Client: The target is the catalytic domain of a resolvase/invertase-type recombinase from Tissierella, and the binder is a nanobody.

Target sequence: MQDIQRELNNLRSELNKAIIIIKERGKNKTIAERDYRVGLAKEILLLRSLGIPVITISDLCRGNEKIAELKMNRDIAETLYESNM

Starting nanobody: DVQLVESGGGLVQPGGSLRLSCAYSGSTDNVLAVDWYRQAPGKERELVAGINYGEDPSADSTNYADSVKGRFTISRDSAKNTVYLQMNSLKPEDTAVYYCNALKLTYDDAEDYWGQGTQVTVSS

How do they sit together?

Consultant: Both the structures and the verdicts on binding come from computation, with nothing measured. Numbering runs sequentially along each chain, without an antibody scheme.

The nanobody lies against the target's helices, mostly through CDR3. Its Leu32, Leu103, Leu105 and Ala110 cover a largely nonpolar patch that includes the target's Leu40, Ala41, Ile44 and Leu45. Around that patch, its Asp35, Asp108 and Asp109 pair with positively charged target residues. We compare each variant with the parent, meaning the best design so far.

Client: What does D108W do in CDR3?

Consultant: Asp108 hydrogen-bonds to the target's Tyr36 and forms salt bridges with Lys71 and Arg74. Tryptophan is predicted to be harmful, and the variant has no reliable placement on the target. A bulky, neutral ring probably cannot replace an acid between positive charges.

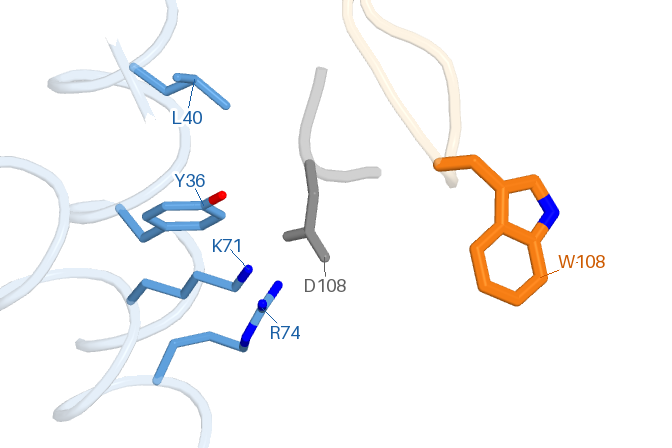
D108W laid onto the parent's pose near Tyr36, Leu40, Lys71 and Arg74, with the old side chain gray, the new one orange and target residues blue. These views use one predicted model apiece and draw its polar contacts as dashes; the discussion ignores those that don't recur across predictions.

Client: And A110L, in the same loop?

Consultant: Ala110 rests against the target's Ile44, and enlarging it is predicted to be harmful. Leucine reaches Val54 and Ile57 too, but contacts elsewhere rearrange, with the binder's Leu103 leaving Ile44 and Asn101 losing its hydrogen bond to Arg48. The extra bulk may displace its neighbors.

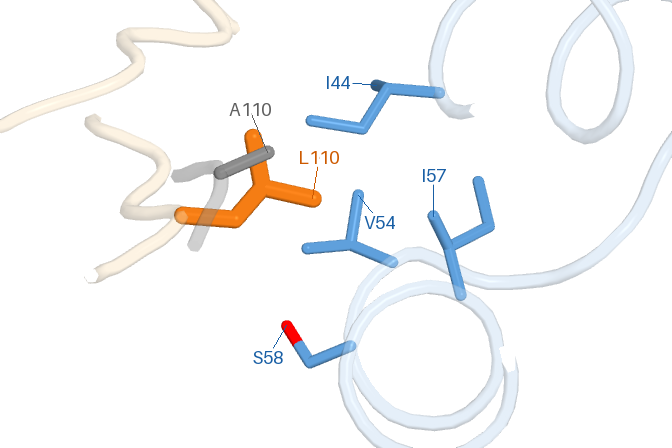
A110L beside the target's Ile44, Val54, Ile57 and Ser58.

Client: What about D108L?

Consultant: This again replaces the aspartate that holds the target's Tyr36, Lys71 and Arg74. The prediction is that it is harmful, leaving the binding pose uncertain. Leucine is closer to aspartate in size, which suggests that the missing charge and polarity matter beyond bulk.

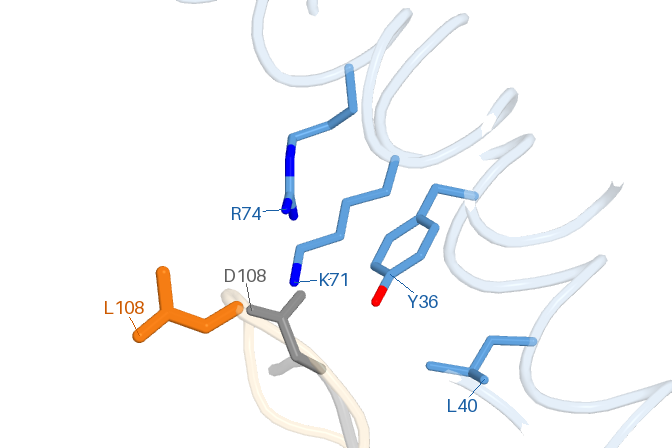
D108L with the target's Tyr36, Leu40, Lys71 and Arg74.

Client: Suppose V34D and D108M come together?

Consultant: Val34, in CDR1, only grazes the target's Arg48, while Asp108 has its salt bridges to Lys71 and Arg74. The pair is predicted to be very harmful, and no dependable pose emerges. Losing those bridges plausibly contributes, but we cannot divide the damage between the changes.

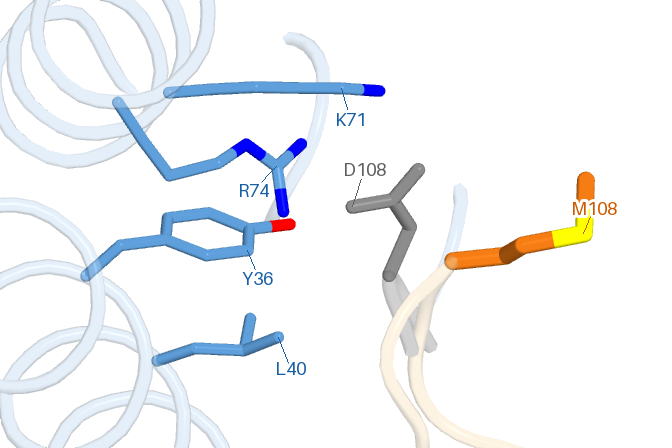
D108M near the target's Tyr36, Leu40, Lys71 and Arg74.

Client: How about N52G with L105Q?

Consultant: Asn52, in CDR2, lies against the target's Leu45, and Leu105, in CDR3, against Arg37 and Leu40. Together the changes are predicted to be helpful, so this variant becomes the parent.

The pose shifts. Gln105 hydrogen-bonds to the backbone of the target's Arg37 and lies along Leu40, Ala41 and Ile44, while Gly52 just brushes Arg48. The binder's Leu32 moves from Ala41 and Leu45 to Ile44, and Asp35 gains a hold on Val54. Glutamine may suit the site by combining packing with a polar tip, though neither change can be credited alone.

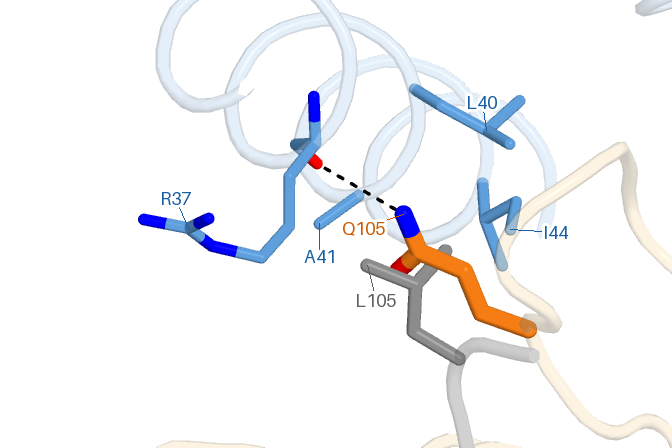
L105Q among the target's Arg37, Leu40, Ala41 and Ile44.

Client: On that new parent, what does D108S do?

Consultant: Asp108 now bonds through its backbone to the target's Tyr36 and Lys71, and its side chain pairs with Arg74. Serine is predicted to be harmful. The backbone bonds survive, but the salt bridge goes, as does Tyr107's hydrogen bond to the target's Glu33. Polarity without charge seems insufficient here.

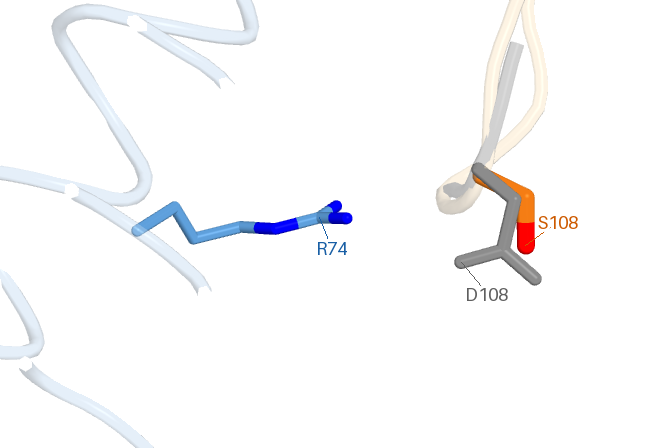
D108S next to the target's Arg74.

Client: And Y53R, in CDR2?

Consultant: Tyr53 hardly reaches the target's Leu45. The swap is predicted to be harmless, with no real gain, so the parent stays. Arginine is just as distant, and the position is probably too peripheral to matter much.

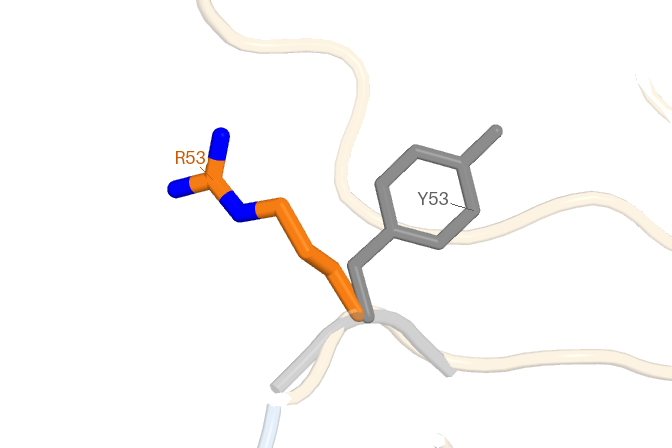
Y53R, with no target residue close enough to draw.

Client: What happens with D35M, in CDR1?

Consultant: Asp35 forms a salt bridge with the target's Arg48, touches Val54 and hydrogen-bonds to its backbone. Methionine here is predicted to be very harmful, and the nanobody finds no convincing position. It can supply neither the charge nor a comparable hydrogen bond, so a key anchor is likely lost.

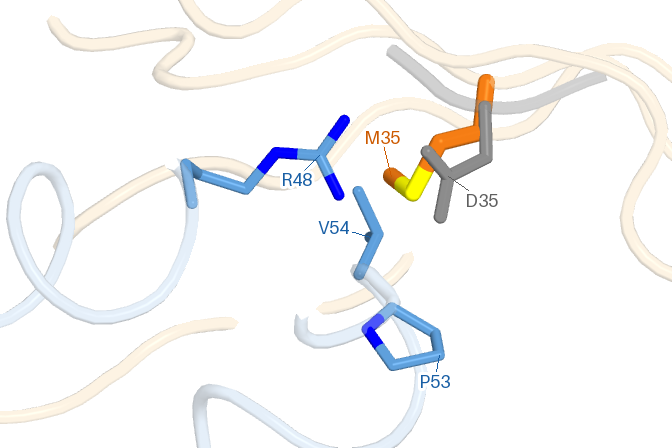
D35M laid onto the parent's pose by the target's Arg48, Pro53 and Val54.

Client: What of D112Y, in CDR3?

Consultant: Asp112 makes only glancing contact with the target's Val54 and Ile55. Tyrosine is predicted to be helpful and is carried forward. It settles against Val54, Ile55 and Ser58, where a broad ring probably covers nonpolar surface that the short acid leaves open.

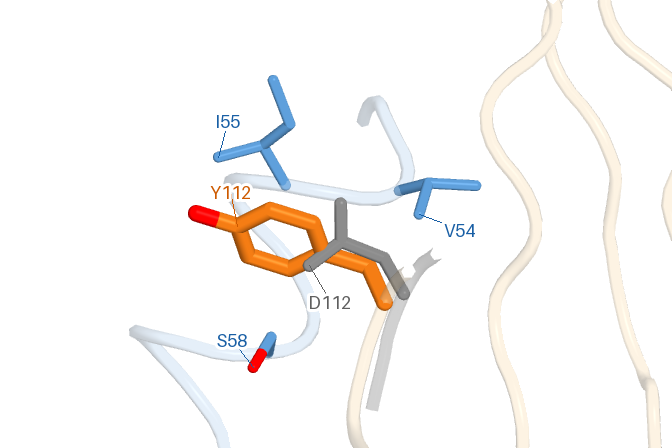
D112Y beside the target's Val54, Ile55 and Ser58.

Client: And I51N combined with L103E?

Consultant: Ile51, in CDR2, bonds through its backbone to the target's Arg48, and Leu103, in CDR3, now nestles against Val54 and Ile57. This combination is predicted to be very harmful, with no trustworthy pose. Burying a charge on that hydrophobic patch could be costly, though I51N may share the blame.

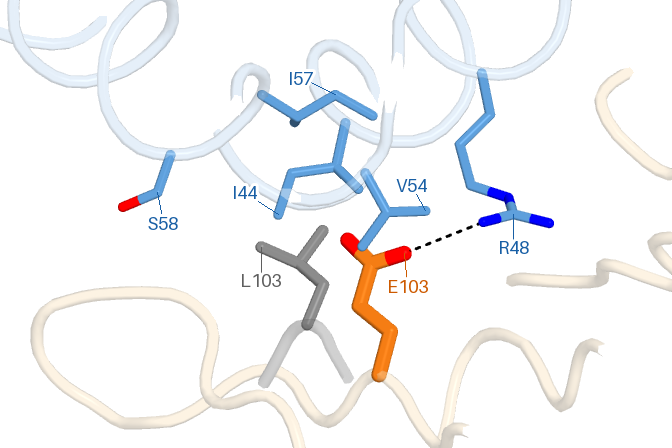
L103E among the target's Ile44, Arg48, Val54, Ile57 and Ser58.

Client: How does Y112N fare?

Consultant: Tyr112 covers the target's Val54, Ile55 and Ser58, and asparagine in its place is predicted to be very harmful. It touches Ile55 and hydrogen-bonds to Ser58 but leaves Val54, and the binder's Val34 loses its backbone bond to Arg48. Reduced coverage may contribute, although the contacts do not fully explain so large a drop.

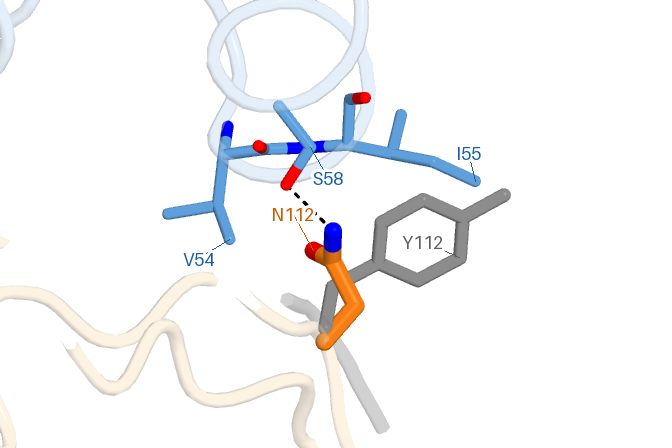
Y112N with the target's Val54, Ile55 and Ser58.

Client: What about L103Y alone?

Consultant: Leu103 sits on the target's Val54 and Ile57. Tyrosine there is predicted to be very harmful, and the modelled docking becomes unreliable. The space in the middle of the interface is probably too tight for a rigid ring with a polar tip.

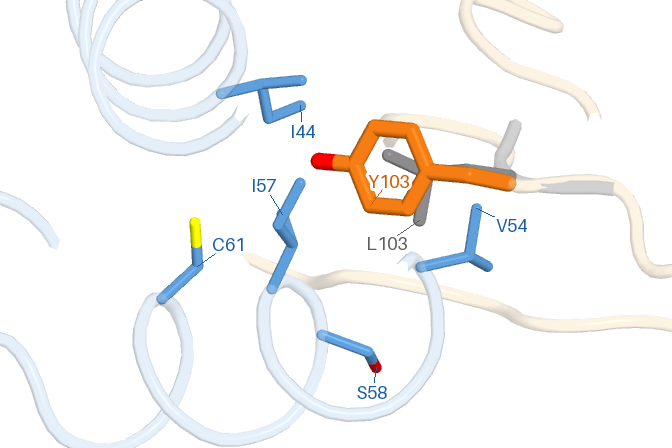
L103Y laid onto the parent's pose near the target's Ile44, Val54, Ile57, Ser58 and Cys61.

Client: And V34A together with Y107L?

Consultant: Val34 bonds through its backbone to the target's Arg48. Tyr107, in CDR3, hydrogen-bonds to Glu33 and Glu78, leans on Arg74 and also makes a backbone bond to it. The predicted effect is harmful. Only the backbone bonds remain at these positions. Leucine may be a poor match for such charged surroundings, but the smaller Ala34 could equally be responsible.

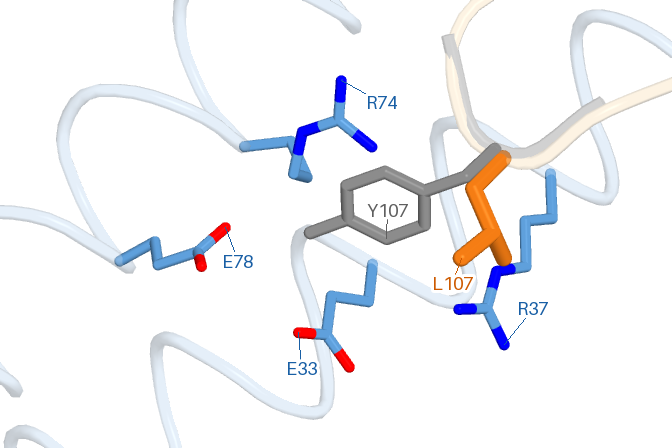
Y107L near the target's Glu33, Arg37, Arg74 and Glu78.

Client: What does L103M do?

Consultant: It replaces the leucine lying on the target's Val54 and Ile57, and it is predicted to be harmful. Methionine keeps those contacts and adds Ile44 and Ser58, while the binder's Gln105 loses Ile44. Touching more residues need not mean a better fit, and leucine's compact, branched shape may suit this spot better.

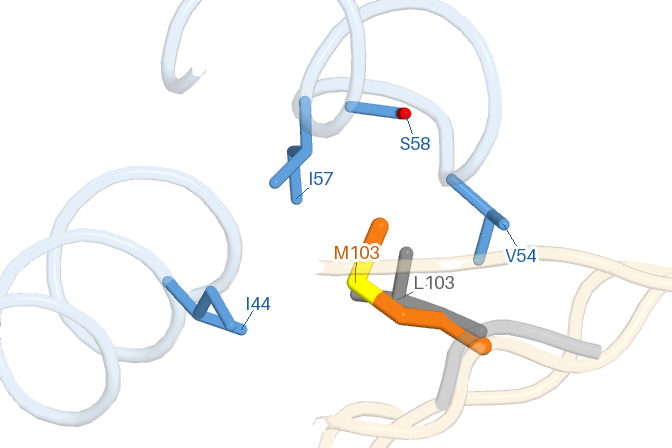
L103M against the target's Ile44, Val54, Ile57 and Ser58.

Client: And Y107N?

Consultant: Tyr107 engages the target's Glu33, Arg74 and Glu78. Asparagine is predicted to be harmless, about level with the parent, which stays. Only the backbone bond to Arg74 remains, so the tyrosine's side-chain contacts appear dispensable, at least when another polar residue takes its place.

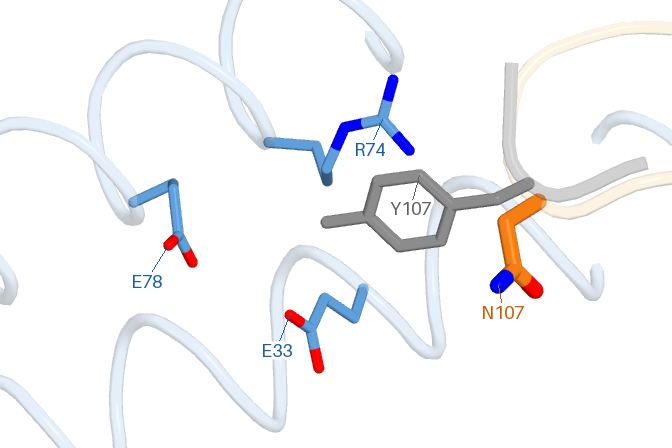
Y107N with the target's Glu33, Arg74 and Glu78.

Client: What about Y107R?

Consultant: The same tyrosine gives up its hydrogen bonds to the target's Glu33 and Glu78 and its place against Arg74. This change is predicted to be helpful, and the variant takes over as parent. Arg107 keeps the backbone bond and packing with Arg74 and forms a salt bridge with Glu78. That attraction apparently outweighs having Arg74's positive charge close by.

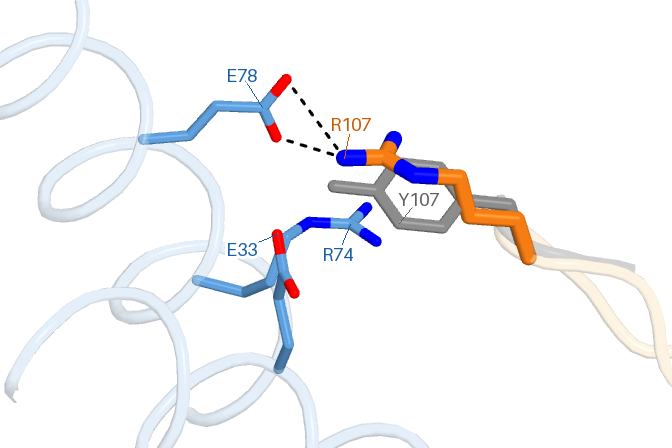
Y107R beside the target's Glu33, Arg74 and Glu78.

Client: From there, how does Y112I do?

Consultant: Tyr112 still spans the target's Val54, Ile55 and Ser58. Isoleucine is predicted to be harmful. It holds Val54 and Ile55 but no longer reaches Ser58, suggesting that being hydrophobic is not enough to replace the ring.

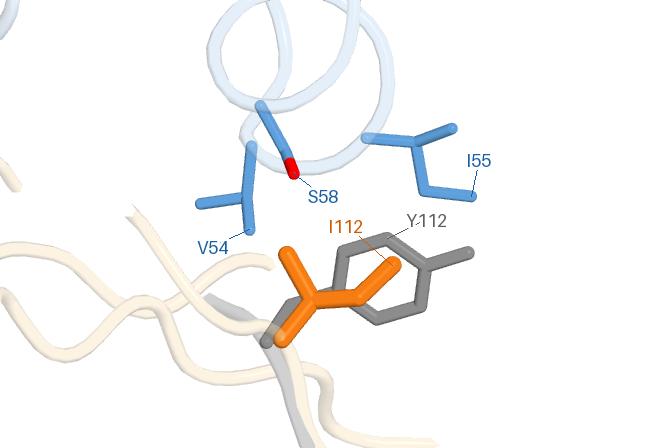
Y112I near the target's Val54, Ile55 and Ser58.

Client: And Y112E?

Consultant: This puts an acid where the ring covers the target's Val54, Ile55 and Ser58. It is predicted to be harmless, though no improvement, so we keep tyrosine. Glu112 touches only Val54, and the pose shifts. The binder's Leu32 gains Ala41 and Leu45, and Leu103 gains Arg48, while Asp35 lets go of Val54 and Val34 loses its bond to Arg48. The new packing may offset the losses, so glutamate need not be a good local fit.

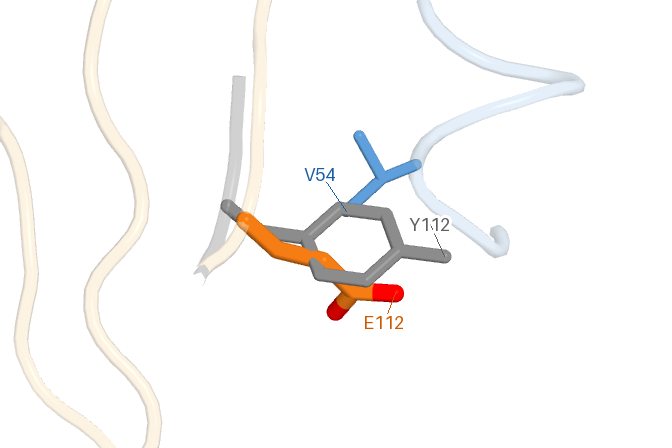
Y112E by the target's Val54, with the old binder laid onto the new pose.

Client: What does A110S do?

Consultant: Ala110 touches the target's Ile44 and bonds through its backbone to Ser58. Adding a hydroxyl is predicted to be harmful. Serine gains a side-chain hydrogen bond to Ser58 but loses Ile44, and the binder's Arg107 and Tyr112 stop packing on Arg74 and Ser58, respectively. Taken with the leucine result, this suggests a site that favors something both small and nonpolar.

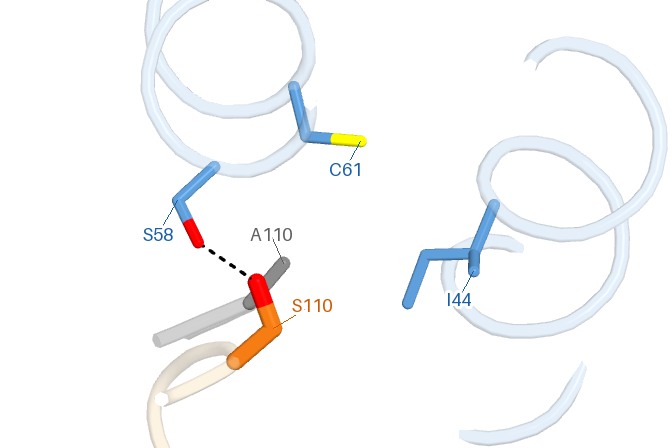
A110S among the target's Ile44, Ser58 and Cys61.

Client: Which design comes out best overall?

Consultant: The one carrying N52G, L105Q, Y107R and D112Y. It is predicted to bind far better than the start, and its modelled interface is moderately confident.

Final nanobody: DVQLVESGGGLVQPGGSLRLSCAYSGSTDNVLAVDWYRQAPGKERELVAGIGYGEDPSADSTNYADSVKGRFTISRDSAKNTVYLQMNSLKPEDTAVYYCNALKQTRDDAEYYWGQGTQVTVSS

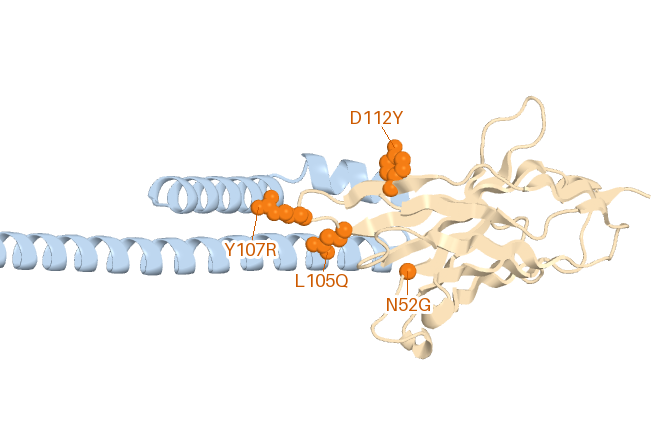
The whole final complex, with the target pale blue, the binder pale orange and side chains that differ from the start as orange spheres.

Client: So what does this target want from a binder?

Consultant: The predictions favor close-fitting nonpolar contact surrounded by matched charges. On the target's Ile44, Val54 and Ile57, they favor the binder's Leu103 and small Ala110. Tyr112 extends the cover over Val54, Ile55 and Ser58, although glutamate does about as well in a shifted pose. Gln105, favored together with Gly52, adds packing and a hydrogen bond to the backbone of the target's Arg37.

Around that center, they favor acids at binder positions 35 and 108, facing the target's Arg48 and Arg74, and arginine at 107, facing Glu78. Asp109 also pairs with the target's Arg62, but no variant tests it.

They argue against neutral replacements for Asp35 or Asp108, larger residues at 103 or 110, a hydroxyl at 110, and asparagine or isoleucine at 112.